# A nanobody against an antirepressor domain protein

Our target was the antirepressor protein C-terminal domain-containing protein: MGRRNHGDYVYTLKQAARLIGYHEHEFIDLMIERGILYQVCLTLYPKAKYLQEKLFIIMTDENQVNHSFVTDKGVNYLRDNL

Our starting nanobody, numbered sequentially along its chain, was: QWQLVESGGGLVQAGGSLRLSCTASGFTVSDAFMAWYRQTAGNEREWVAFIIGDDDIGYAKSVKGRFTISRDNAKNTVYLQMNSLKPEDTAVYYCATVDENPPGGYAPPYWGQGTPVTVSS

Predicted structure:
Amino acid sequence: MGRRNHGDYVYTLKQAARLIGYHEHEFIDLMIERGILYQVCLTLYPKAKYLQEKLFIIMTDENQVNHSFVTDKGVNYLRDNL
Amino acid sequence: QWQLVESGGGLVQAGGSLRLSCTASGFTVSDAFMAWYRQTAGNEREWVAFIIGDDDIGYAKSVKGRFTISRDNAKNTVYLQMNSLKPEDTAVYYCATVDENPPGGYAPPYWGQGTPVTVSS
Repeated sequence: MGRRNHGDYVYTLKQAARLIGYHEHEFIDLMIERGILYQVCLTLYPKAKYLQEKLFIIMTDENQVNHSFVTDKGVNYLRDNL
Repeated sequence: QWQLVESGGGLVQAGGSLRLSCTASGFTVSDAFMAWYRQTAGNEREWVAFIIGDDDIGYAKSVKGRFTISRDNAKNTVYLQMNSLKPEDTAVYYCATVDENPPGGYAPPYWGQGTPVTVSS
């Protein structure tokens, strides 16, 4: 089950992987291979175009660590395009 | 060659304001990952803010509500407007970018030389 963000559901990468039918590490590796995500230090970021298309959002946790979440639109896109 | 040049640092009294600039060459800031970090002596660099693409902006909790990151695409420049400054904000401020298409998926940051900010009590 995803989290609500401004009335819309968003999903962690693990949750999105499960919804689409991947194990988490396979999902992440595939997204990096396909050039959808890249890693800066310890954080995975989507390329700017996928943020602009609202497939992902970035949220900062209480420890000042940024995390990428997948939107409902993002889940549908990735299901169709991975 | 990608380069970042920070400017706008200086000495300011607590409660004051400064605007930092980061001018990029060799790439266009409009679609890029751009971030500000800061570093105090003896410590690791601390993330302050990012801007990615058009409107994807984030702030560290310690600066949220006081600092604003923005971009002027015509000048290929990213700004950090720092208001209500505190002595704790004293640091060298660095602009950073990455290549979002890194071989192997890991994108090491490109750093500017830094611009020092001192906030006196």

Every structure and every effect on binding here was computed by a predictive model, not measured.

## The CDR3 backbone

As long as it carried p.Gly105Asn, the binder was predicted to fall far short of the starting design, our current lead. Gly105, in CDR3, had made a backbone-to-backbone hydrogen bond with the target's Gln39, whereas the mutant could not be placed reliably. Glycine can adopt conformations that are costly for most residues, and the loop may have needed that freedom.

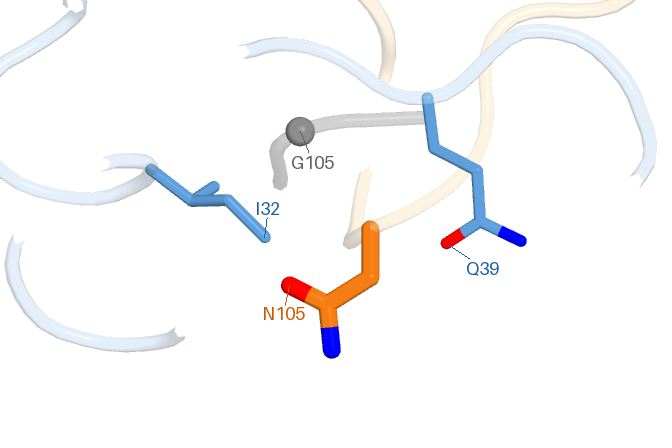
Here p.Gly105Asn is overlaid on the earlier pose, with the old residue in gray, the new in orange, and target Ile32 and Gln39 in blue. Throughout, dashed lines are the polar contacts of just the one model drawn; the description keeps to bonds found in a majority of the models.

Against this target, the p.Ala107Thr mutant was modelled as a far worse binder than the current lead. The backbone of Ala107 had also bonded to that of target Gln39, and again no dependable pose emerged. Threonine branches right beside the main chain, so perhaps it crowded this close pairing.

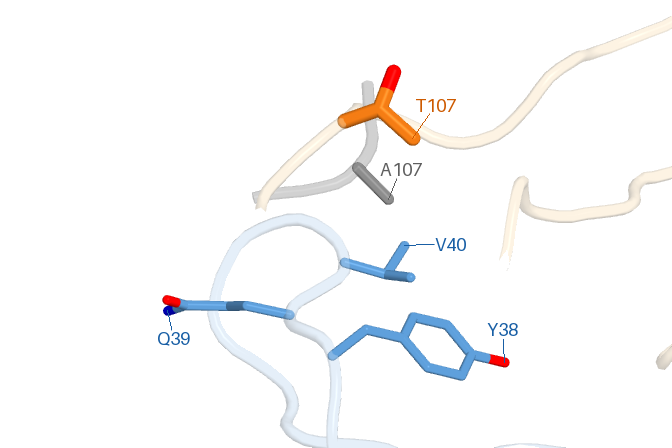
This is p.Ala107Thr with target Tyr38, Gln39 and Val40.

## Around the three loops

Where we had p.Asp54Lys, predicted affinity climbed, and this mutant became the current lead. Asp54, in CDR2, had only grazed the target's Gln52, and the lysine made no lasting contact. Reversing the charge may have helped at longer range, but the contacts themselves did not explain the gain.

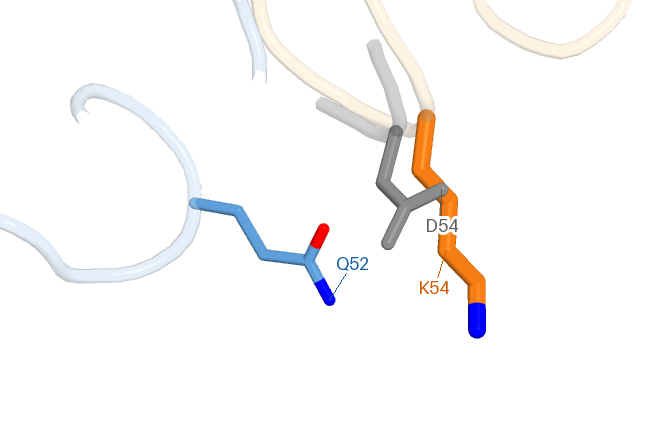
We see p.Asp54Lys near target Gln52.

The p.Phe33Tyr mutant, set against the current lead, was a much weaker binder in the prediction. Phe33, in CDR1, had rested against the target's Tyr45; with tyrosine, the binder's placement became uncertain. The only addition was a hydroxyl, which suggested that this spot lacked either room or a partner for a polar group.

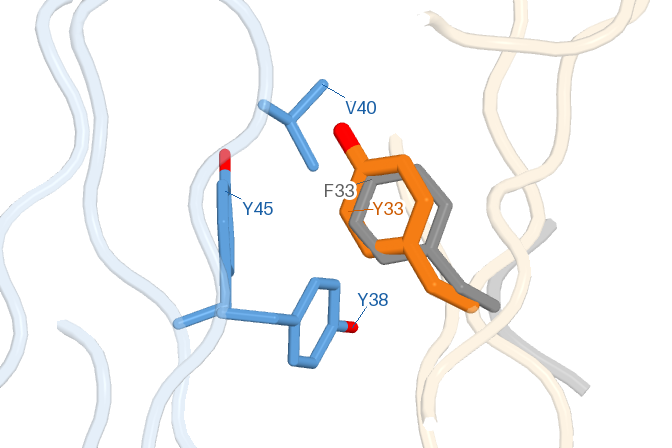
Here is p.Phe33Tyr with target Tyr38, Val40 and Tyr45.

Introducing p.Gly104Asn raised predicted binding, so it joined Lys54 in the current lead. Gly104, in CDR3, had brushed the target's Ile32, while the asparagine had no consistent partner. Nearby, however, the binder's Ala107 now leaned on target Tyr38. The benefit may therefore have been indirect, through the shape of the loop.

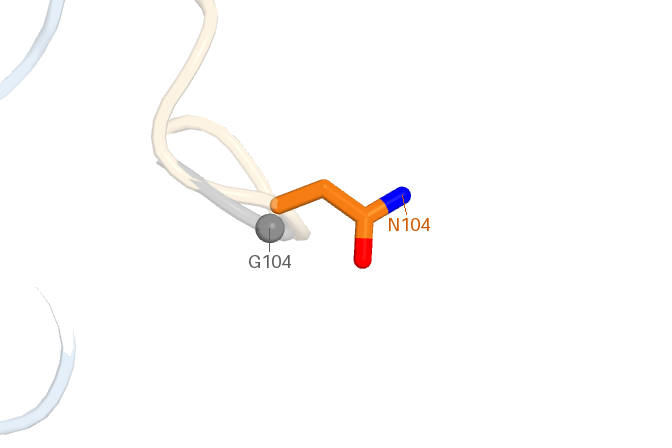
This view shows p.Gly104Asn, with no target residue close enough to draw.

The computed affinity with p.Pro109Leu trailed far behind that of the current lead. Pro109 had only skimmed the target's Val40 and Cys41, yet the mutant found no convincing pose. Proline's ring restrains the backbone, and that restraint may have helped hold CDR3 in position.

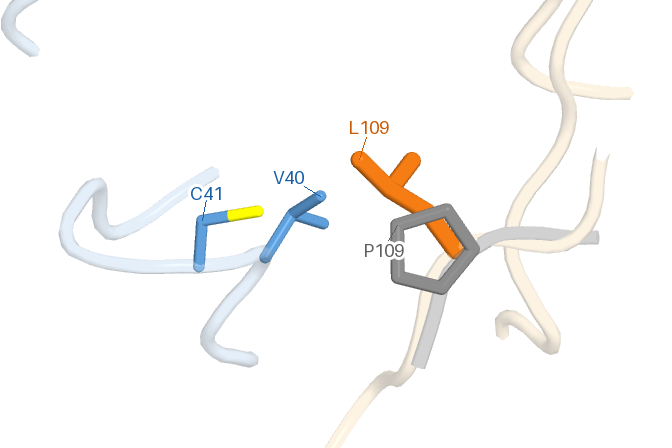
Here p.Pro109Leu is laid onto the earlier pose, beside target Val40 and Cys41.

As long as p.Pro108Lys was included, the binder was expected to underperform the current lead badly. Neither proline nor lysine kept contact with the target, but the binder shifted position. This proline, too, probably shaped the loop, a reminder that a residue can matter without touching anything across the interface.

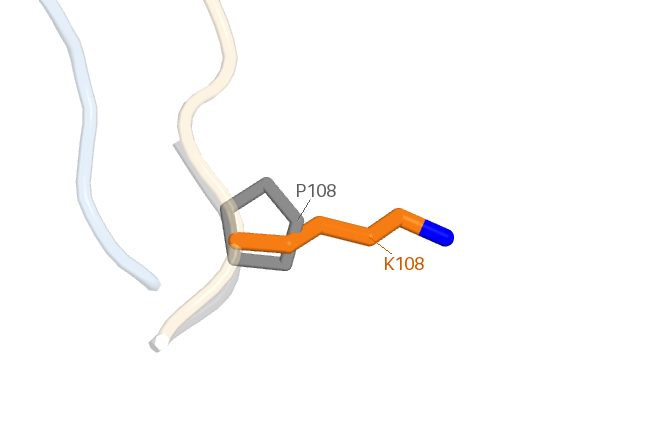
This is p.Pro108Lys, with no target residue within drawing range.

Toward the target, the p.Ala107Trp mutant was a far poorer predicted binder than the current lead. Ala107 had been nestled against target Tyr38 while bonding to the backbone of target Gln39. With tryptophan, no trustworthy pose remained. Together with the threonine result, this suggested room for only a small side chain.

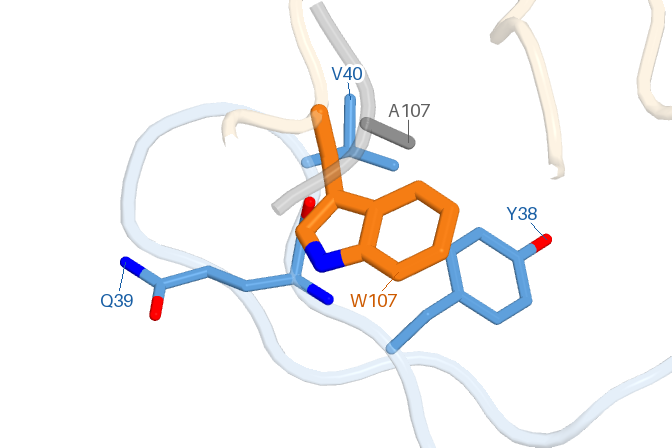
We see p.Ala107Trp overlaid on the earlier pose, with target Tyr38, Gln39 and Val40.

## The side chains of CDR2 and CDR3

Where p.Asp56Tyr was made, modelled affinity rose, and the mutation was carried into the current lead. Asp56, in CDR2, had lain against the target's Leu51. Tyrosine kept that contact, reached target Ile58 and hydrogen-bonded to its backbone. An aromatic ring with a polar tip plausibly suited this greasy patch better than a carboxylate did.

Elsewhere, the binder's Glu46 met target Gln64, its Pro109 settled against target Cys41, and its Phe50 traded target Asn66 for Tyr45.

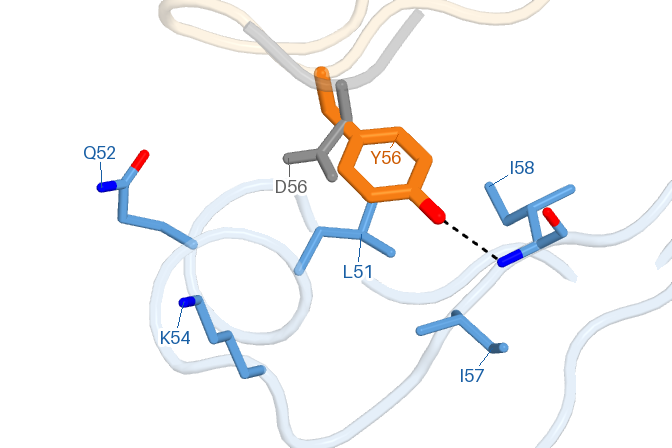
Here is p.Asp56Tyr with target Leu51, Gln52, Lys54, Ile57 and Ile58.

The p.Val98Thr mutant, compared with the current lead, was a weaker binder in the model. Val98, in CDR3, had touched both Tyr38 and Val40 of the target. Threonine kept only Val40, and the binder's Glu46 lost target Gln64. Valine and threonine are similar in shape, so the likely cost was putting a hydroxyl where a methyl had met a hydrophobic surface.

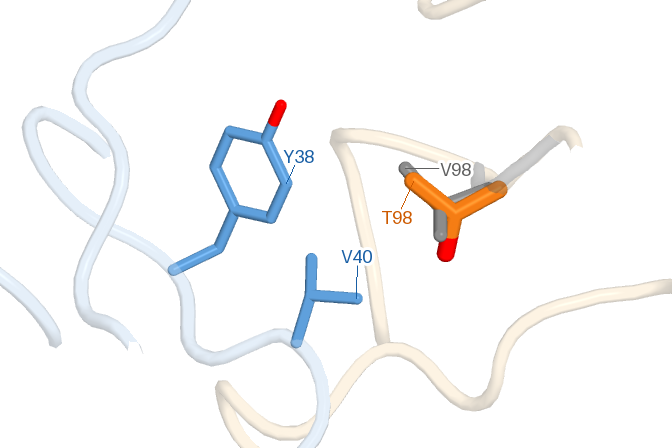
This view shows p.Val98Thr with target Tyr38 and Val40.

Introducing p.Tyr106Asp sharply lowered predicted binding relative to the current lead. Tyr106 had lain across the target's Gln39 and Cys41; aspartate held neither, and the binder moved. Its Tyr37 picked up target Val40 and Cys41, and its Pro109 gained Val40, but framework contacts with target Thr60 and Gln64 were lost. A short, charged side chain apparently could not replace the broad face of the ring.

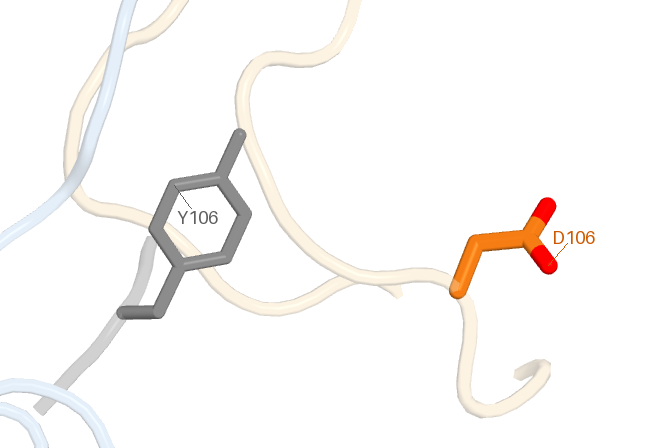
For p.Tyr106Asp, the old binder is laid onto the new pose, with no target residue near enough to draw.

The predicted affinity with p.Ile52Met fell far below that of the current lead. Ile52, in CDR2, had fitted among the target's Tyr45, Ala48 and Leu51, and methionine lost Ala48. Both side chains are hydrophobic, so shape probably mattered, with branched isoleucine filling the space better than flexible methionine. Still, that small change in contacts only partly explained so large a drop.

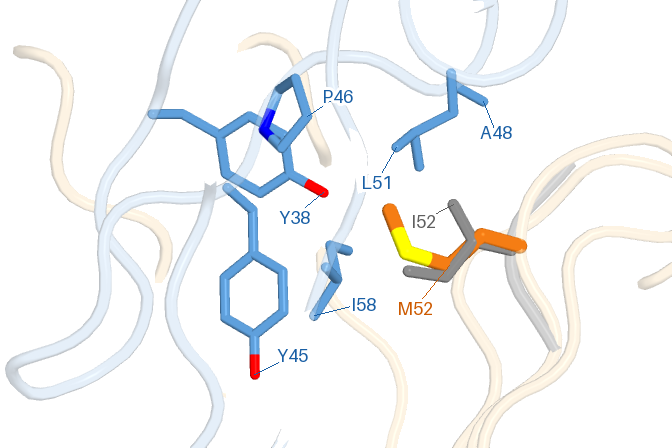
We see p.Ile52Met amid target residues including Tyr45, Ala48 and Leu51.

## The polar contacts and their neighbours

As long as it contained p.Glu100Lys, the binder was predicted to lag far behind the current lead. Glu100, in CDR3, had pressed against the target's Tyr38 and Lys47 and hydrogen-bonded to the backbone of its Ala48. The new lysine scarcely reached Lys47. The binder's Phe33 gained target Tyr38 and Val40, while framework contacts with target Thr60 and Gln64 fell away. The mutation likely both removed a hydrogen bond acceptor and turned charge attraction into repulsion.

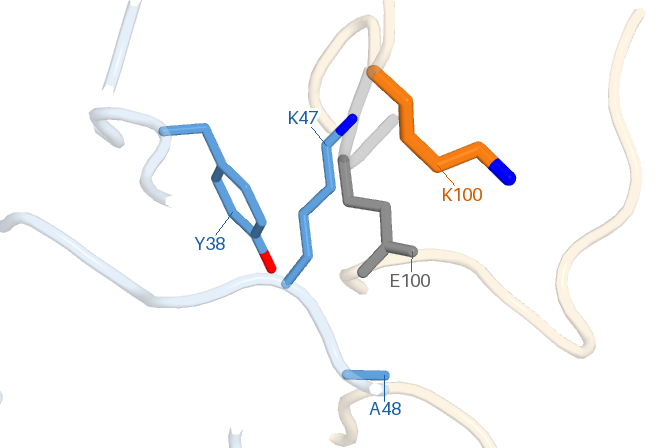
Here is p.Glu100Lys with target Tyr38, Lys47 and Ala48.

For this target, the p.Glu100Leu mutant was computed to be a much worse binder than the current lead. In place of glutamate's network of contacts, we had no reliable pose at all. Leucine is neutral, so repulsion could not account for both results. The carboxylate itself seemed to be needed.

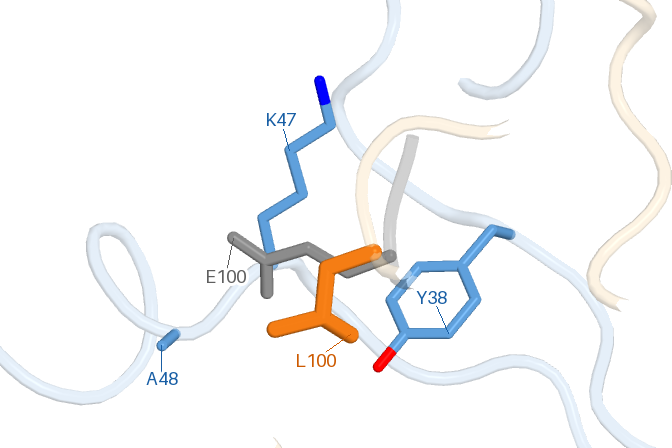
This is p.Glu100Leu overlaid on the earlier pose, with target Tyr38, Lys47 and Ala48.

Where p.Gly105Ile was made, predicted affinity slipped below the current lead's. Isoleucine reached the target's Ile32 and Glu33, but glycine's backbone bond to target Gln39 was gone. The binder's Phe33 and Tyr37 gained contacts, while its Pro102 lost target Tyr38 and its Glu46 and Ala60 lost target Gln64. As with asparagine, giving up glycine probably disturbed the loop, although the new packing may have softened the loss here.

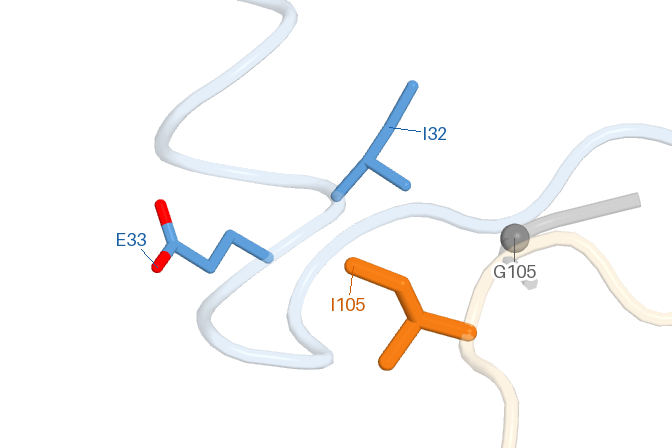
This view shows p.Gly105Ile with target Ile32 and Glu33.

The p.Tyr56Lys mutant, set beside the current lead, was a far weaker predicted binder. Tyrosine's hold on target Leu51 and Ile58 gave way to a glancing contact with target His67. The binder shifted, and its Glu46, Tyr106 and Ala107 lost target Gln64, Cys41 and Tyr38, respectively. Both aspartate and lysine had now fared worse than tyrosine, consistent with a patch that preferred a ring to either charge.

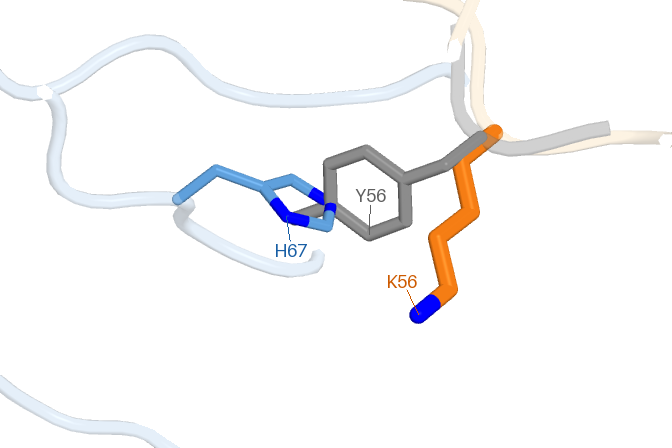
For p.Tyr56Lys, the old binder is laid onto the new pose, with target His67 drawn.

Introducing p.Asp55Ser left predicted binding essentially intact, and the current lead stayed as it was. Neither residue at this CDR2 position engaged the target steadily, so the charge there seemed to matter little.

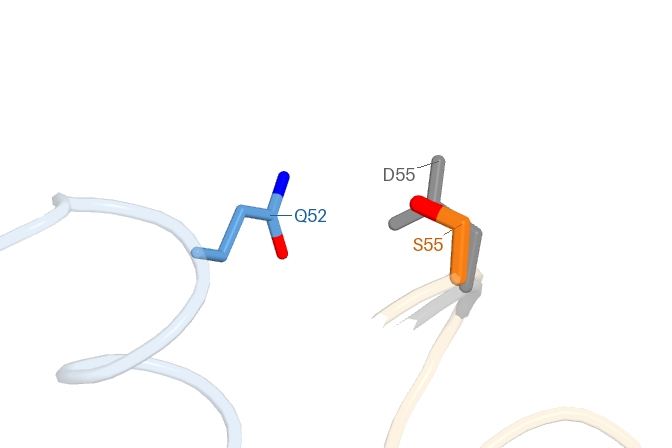
We see p.Asp55Ser with target Gln52.

## The interface as a whole

The best design combined p.Asp54Lys, p.Asp56Tyr and p.Gly104Asn. It was predicted to bind far better than the starting nanobody, with a confidently modelled interface.

Its sequence was: QWQLVESGGGLVQAGGSLRLSCTASGFTVSDAFMAWYRQTAGNEREWVAFIIGKDYIGYAKSVKGRFTISRDNAKNTVYLQMNSLKPEDTAVYYCATVDENPPNGYAPPYWGQGTPVTVSS

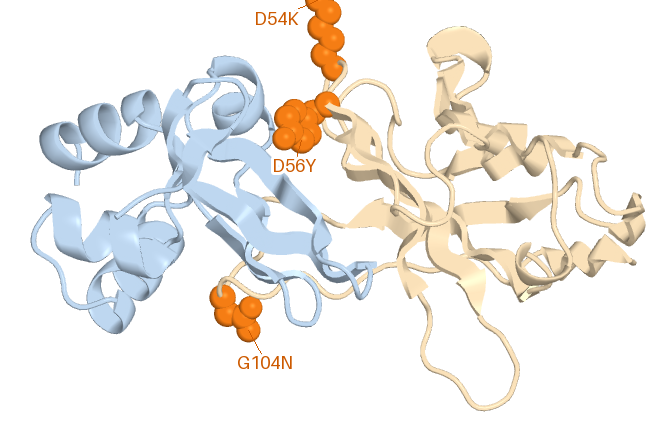
The whole final complex shows the target in pale blue, the binder in pale orange, and the side chains that differ from the start as orange spheres.

So what did this target want? In CDR3, the predictions favored Gly105 and a small Ala107, both pairing with the backbone of target Gln39, and an aromatic Tyr106 between them. They favored nonpolar Val98 against target Tyr38 and Val40, and acidic Glu100 by target Lys47 and Ala48. Pro108 and Pro109 probably supported the loop.

In the other loops, they favored hydrophobic side chains of particular shapes: Phe33 on target Tyr45, branched Ile52 beside it, and Tyr56 across target Leu51 and Ile58. The binder's Lys54 and Asn104 helped without steady contacts of their own. Framework residues, including Trp47 and Lys61, met the target from Thr60 to Asn66, though no mutation tested them.

The predictions argued against enlarging binder positions 105 or 107, replacing those two prolines, adding a hydroxyl at 33 or 98, putting methionine at 52, removing the acid at 100, and exchanging the rings at 56 or 106 for charged side chains.